# Mutating a minibinder against the Prp protease

The target is the ribosomal processing cysteine protease Prp from Acidaminococcus.

Target sequence: MIAVDIYYNRHGRIRRYRVSGHAEYNPEGFDEVCYAVSLNTQVAANGLNEVLHRKVDYSIDQEDGSLAVRLVDEPDAKTDAVLKTMVCGLRHLQKTYSQDYLMIKEHRR

Starting minibinder: QSERFERLLEILAENISNYLEIAEEEGSESYAEFLERLLAEREENRDDRRGAMRAFERALEEFMRERQ

This is the structural model for those sequences.
Amino acid sequence: MIAVDIYYNRHGRIRRYRVSGHAEYNPEGFDEVCYAVSLNTQVAANGLNEVLHRKVDYSIDQEDGSLAVRLVDEPDAKTDAVLKTMVCGLRHLQKTYSQDYLMIKEHRR
Amino acid sequence: QSERFERLLEILAENISNYLEIAEEEGSESYAEFLERLLAEREENRDDRRGAMRAFERALEEFMRERQ
């Protein structure tokens, strides 16, 4: 299973997310669920950094290979447009492949 | 399964189209060009599951490299 953790600030805007685990949809070769999640979350990070010119902390955990993406400064309506597009895509993927392979966790204050 | 993969490609294309709207509103031609390339790679590789995903990866790597 692959997990995407979405973290909201007190105003309901997304300030960071984490991608961890492995879908194991096809553990013997090409895993389309893992690639789709990875692509969607990386395109979103590019949107924050390259389009909106926001400072983004982007890191890979050395222990488990998890991806962490965090807005350095406060999110706004434009960053939410990018990040909620990402979440929408992830929810569609979850519906297509089920919660057995992709889990989306929301963390609200 | 092929039906799930077809739906996966539809999901990616829909998201890319939404990102394209954002890039156009912000006036980011380079990001818009990148997103248009992703859509083109999907169409060129409709029948090759691994090829479609590799094309997306290549386009992303090229975009990230150009920004270094």

All structures and effects described here are computed predictions that no experiment has verified.

1. The I11M, I22W mutant is predicted to bind more weakly than the starting sequence, which remains the working design. Both mutations replace a branched isoleucine in the binder's first helix, one with flexible methionine and the other with bulky tryptophan. Neither sequence settles reliably on the target, so no contact explains the difference.

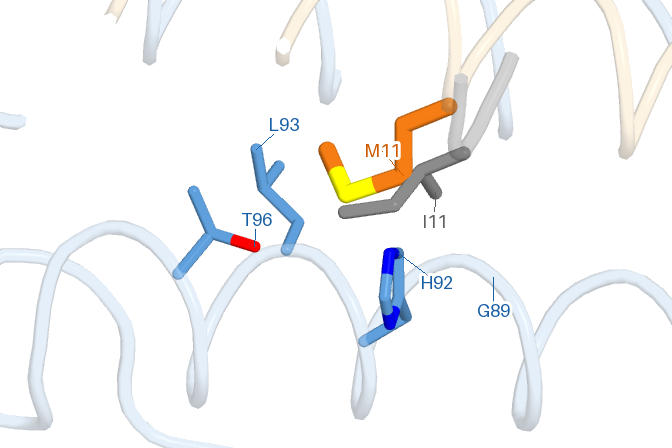
I11M near target Gly89, His92, Leu93 and Thr96, with the old side chain gray, the new one orange and target residues blue. Each close-up shows one of several predicted models, with close polar atoms joined by dashes; only those that persist from model to model count as bonds in the text.

2. For L60F with M64L, the modelled outcome is a loss of binding. These mutations reshape two hydrophobic side chains in the third helix, but the binder's placement stays uncertain and their effects cannot be separated. Neither is kept.

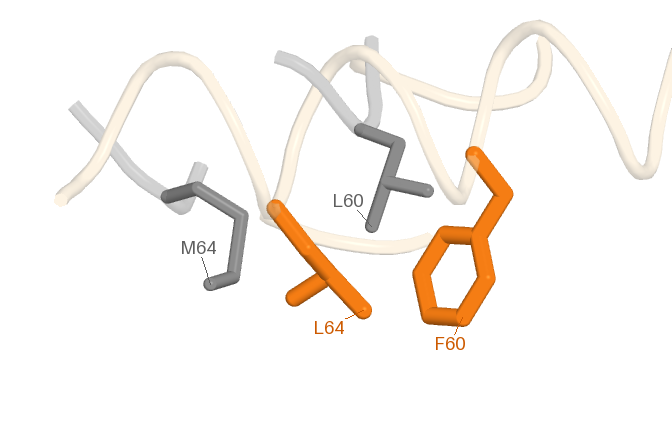
L60F and M64L, with the old binder overlaid on the new pose and no target residue near enough to draw.

3. The predicted affinity conferred by L35M and E57H trails that of the working design. Methionine replaces a leucine in the second helix, and histidine removes a negative charge from the third. There is still no dependable interface to interpret, and both are discarded.

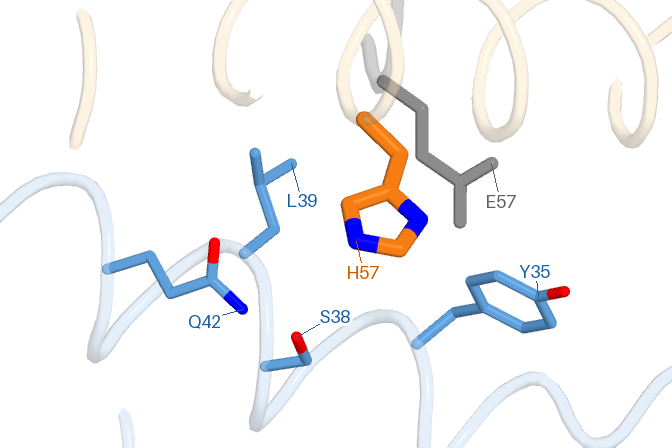
E57H beside target Tyr35, Ser38, Leu39 and Gln42.

4. The S28D mutant's computed affinity decreases. Aspartate adds negative charge to the loop between the binder's first two helices. With the complex still poorly defined the cause is unclear, and serine stays.

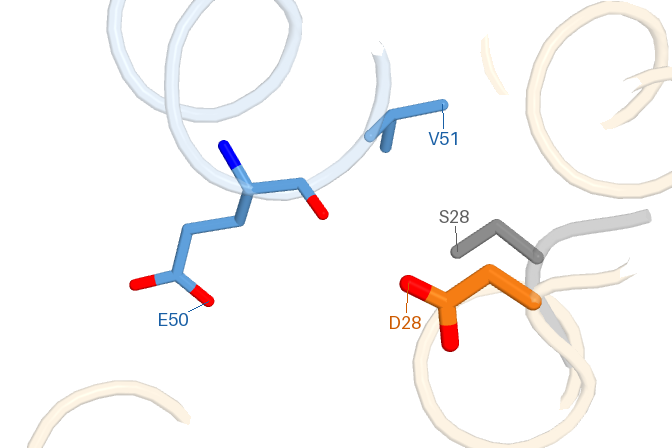
S28D near target Glu50 and Val51.

5. Modelled with the target, the F34Y mutant appears to be a weaker binder and is set aside. Tyrosine adds a hydroxyl to an aromatic ring in the second helix. Such a group is costly to bury without a partner, but the placement is too uncertain to tell whether that happens here.

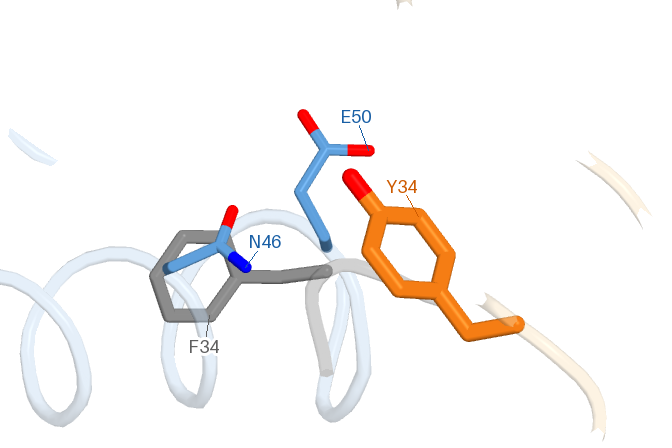
F34Y near target Asn46 and Glu50, with the old binder overlaid on the new pose.

6. The predicted result of S28K is poorer engagement of the target. A long, positive side chain in this loop thus fails to help, as did the short, negative one, and again no trustworthy binding mode emerges. The working design keeps Ser28.

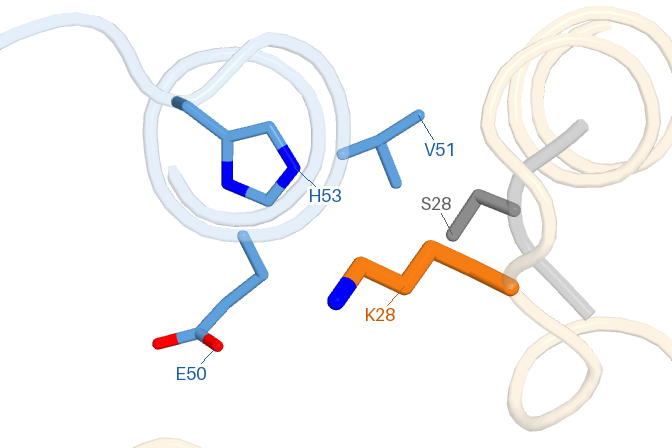
S28K near target Glu50, Val51 and His53.

7. With R7K, computed affinity falls below that of the working design. The mutation preserves a positive charge in the first helix while trading a broad guanidinium group for a compact amine. No reliable contacts account for the loss, and Arg7 stays.

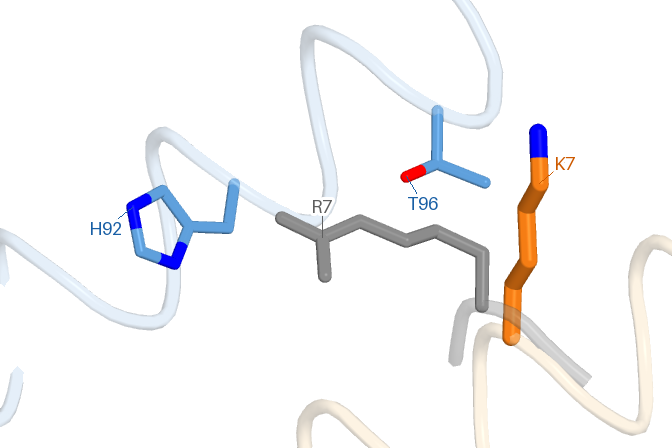
R7K beside target His92 and Thr96.

8. The R49P mutant's predicted affinity increases greatly, and it becomes the working design. The binder now takes up a well-defined position on the target, yet its Pro49 makes no consistent contact there, so the benefit is probably indirect. The residue lies at the start of the third helix, where proline's ring can restrict the backbone without disrupting helical hydrogen bonds. It may steady that helix, although removal of the arginine could also contribute.

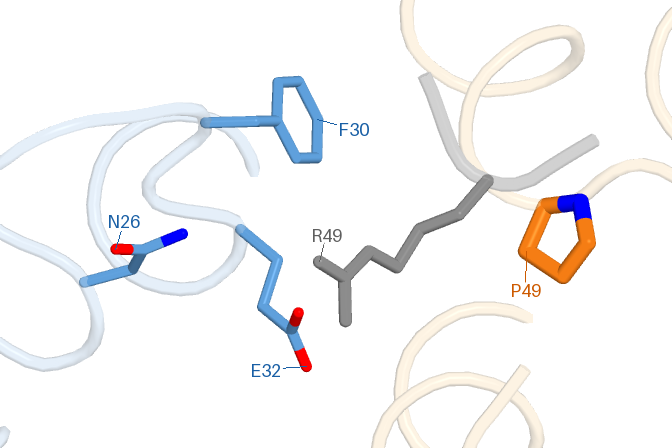
R49P near target Asn26, Phe30 and Glu32.

9. The E57K, L60F mutant appears in the model to bind more weakly, and is not kept. In the third helix, Lys57 rests against target Tyr35, as the glutamate did. Phe60 retains leucine's contacts with target Leu39 and Gln42 and also reaches Val43. Elsewhere, binder Met64 gains contact with target Asn46, while binder Tyr19 loses its packing against target Met86. The larger ring may shift the helices, but the charge reversal could equally be responsible. Added contacts need not mean a better fit.

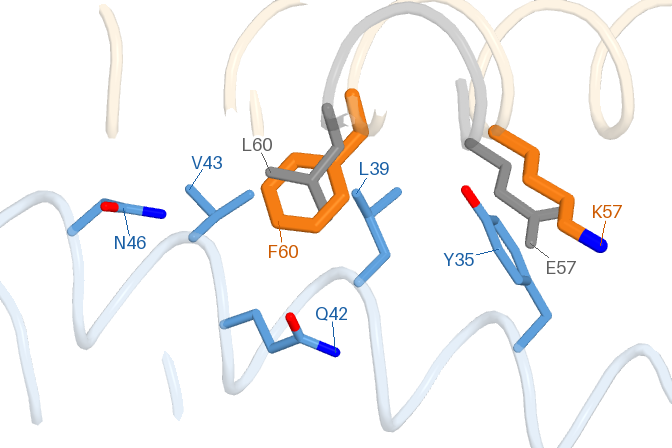
E57K and L60F against target Tyr35, Leu39, Gln42, Val43 and Asn46.

10. Y31L with M64L brings a large predicted loss of binding, and both are rejected. In the working design, Tyr31 of the second helix hydrogen-bonds to the target backbone at Val43 and Gly47 and lies against Asn46, Gly47 and Val51. Met64 only grazes target Asn46. The mutant has no reliable placement. Since leucine supplies neither tyrosine's ring nor its hydroxyl, Y31L is the likelier cause, though it is not tested alone.

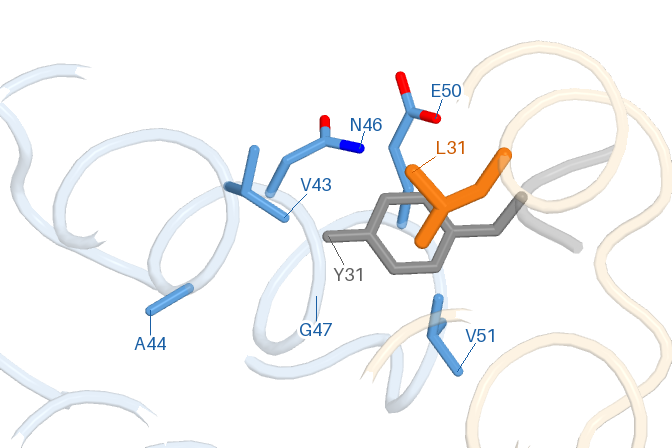
Y31L beside target Val43, Asn46, Gly47 and Val51.

11. The modelled affinity conferred by R4K and R50E exceeds that of the working design, and both are carried forward. In the first helix, Lys4 preserves arginine's packing against target Thr96 and Tyr97 and the backbone hydrogen bond with Tyr97. In the third, Glu50 packs against target Phe30, which Arg50 only brushed. Binder Met53 gains contact with target Ala36 and binder Arg54 with Phe30, while binder Tyr19 gives up a hydrogen bond to the backbone of target Asn40. Glutamate suits the positive end of a helix dipole and may help seat this helix, but neither mutation can be credited separately.

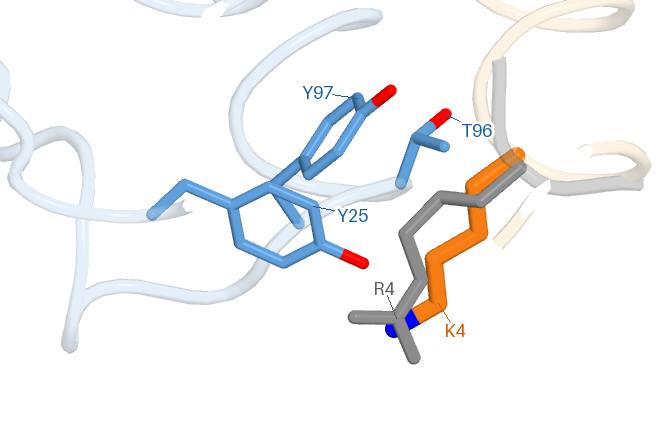
R4K near target Tyr25, Thr96 and Tyr97.

12. The M53G mutant's predicted affinity drops sharply, so Met53 stays. This methionine extends from the third helix into a largely nonpolar patch formed by target Phe30, Tyr35 and Ala36. Glycine leaves nothing to fill the patch and also tends to destabilize helices. Either effect could explain why the mutant no longer docks in a definite way.

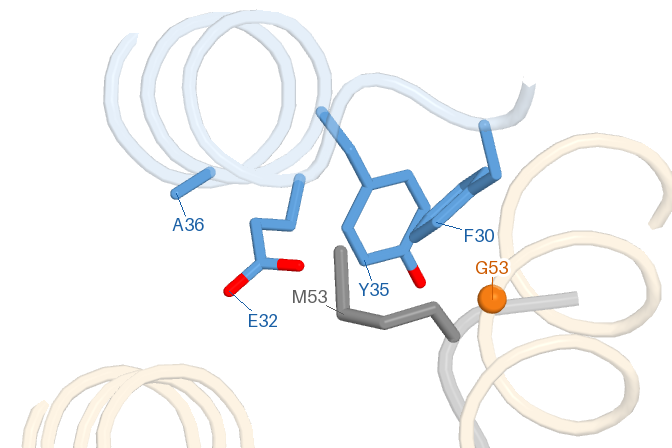
M53G facing target Phe30, Glu32, Tyr35 and Ala36.

13. In the modelled complex, the S28N mutant is a much weaker binder and is discarded. Asparagine keeps serine's contact with target Val51 and adds a hydrogen bond to the backbone of target Glu50, while binder Asn15 gains one to the backbone of target Thr85. However, binder Tyr31 loses its bond to the backbone of target Gly47, and binder Tyr19 no longer packs against target Met86. Aspartate, lysine and asparagine are all larger than serine, which suggests that this loop needs a small residue, although the first two were tried without a reliable interface.

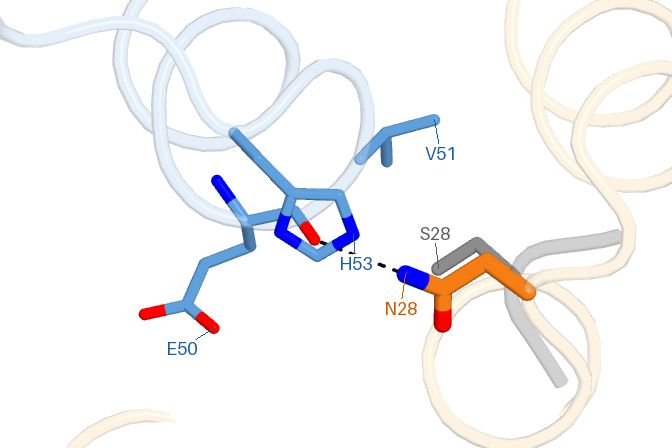
S28N near target Glu50, Val51 and His53.

14. The computed outcome of L12N with N15V is a severe loss of binding, and neither is retained. In the working design's first helix, Leu12 packs against target Ala36 and Leu39, and Asn15 hydrogen-bonds to target Asn40. The mutations put a polar amide against the nonpolar surface and leave the polar partner facing a valine that cannot bond with it. The defined binding mode disappears, and either mismatch could be the cause.

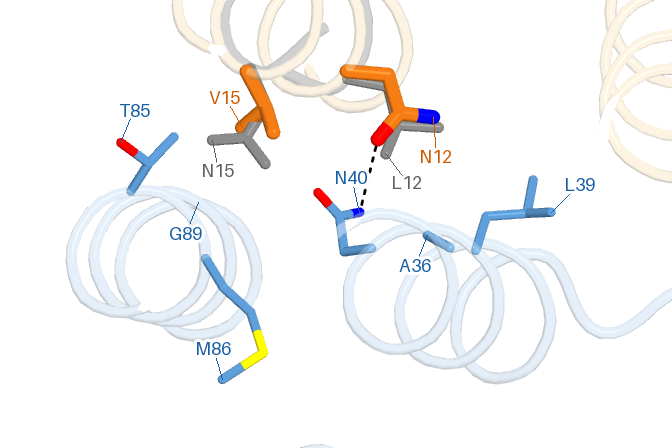
L12N and N15V near target Ala36, Leu39, Asn40, Thr85 and Met86.

15. The predicted affinity conferred by L60N falls far short of that of the working design, which keeps Leu60. Asparagine exchanges leucine's packing against target Leu39 and Gln42 for hydrogen bonds to Gln42 and Asn46. Binder Asn15 gains a bond to the backbone of target Thr85, but binder Tyr19 loses both its bond to target Asn40 and its packing against Met86. The new polar contacts apparently cannot repay the lost hydrophobic fit. Tyr19 also left Met86 in the E57K, L60F mutant, hinting that leucine's shape here helps align the first helix.

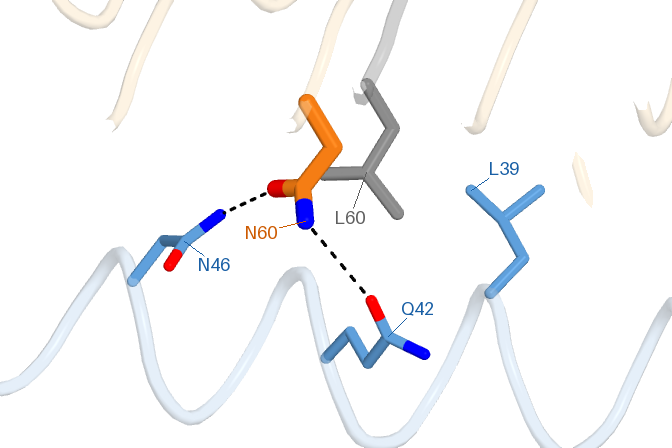
L60N beside target Leu39, Gln42 and Asn46.

16. The L12N mutant's computed affinity decreases steeply, and the mutation is rejected. Even with binder Asn15 intact, replacing the leucine that covers target Ala36 and Leu39 leaves the binder without a dependable placement. This patch probably needs a hydrophobic partner, because an amide buried there gives up its bonds to water for little return. L12N alone is therefore enough to cause a large loss, and the effect of N15V remains unknown.

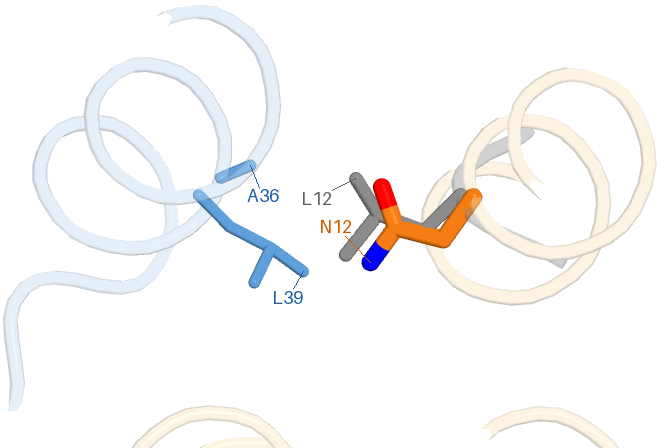
L12N facing target Ala36 and Leu39.

The best design overall carries R4K, R49P and R50E. It has a confidently modelled interface and is predicted to bind far better than the starting sequence.

Final sequence: QSEKFERLLEILAENISNYLEIAEEEGSESYAEFLERLLAEREENRDDPEGAMRAFERALEEFMRERQ

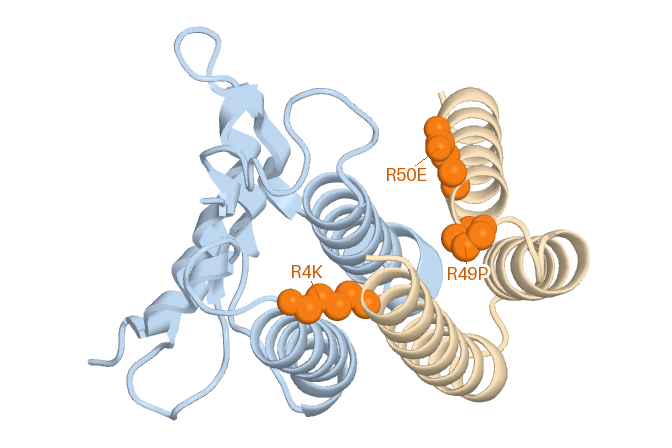
The whole final complex, with the target pale blue, the binder pale orange and the side chains that differ from the start as orange spheres.

The predictions favor a binder that covers the target's helical face from Tyr35 to Leu39, along with nearby Phe30, with well-fitted hydrophobic side chains. The clearest evidence is for binder Leu12 against target Ala36 and Leu39, Met53 against Phe30, Tyr35 and Ala36, and Leu60 against Leu39 and Gln42. Binder Leu8 and Ile11 extend this packing to target Leu93.

The modelled interface also uses side chains that hydrogen-bond to the target. Binder Tyr31 bonds to the backbone at target Val43 and Gly47, while binder Tyr19 packs around Val43 and Met86 and, like binder Asn15, bonds to target Asn40. At the edges, binder Glu26 and Arg67 form salt bridges with target Lys78 and Glu50, respectively. None of these roles is tested in isolation.

The predictions further favor proline at binder position 49, Lys4 and Glu50 taken together, and a small serine at 28. They argue against polar replacements at binder positions 12 and 60, removal of the side chain at 53, and new hydrogen bonds that come at the expense of the contacts made by Tyr19 and Tyr31.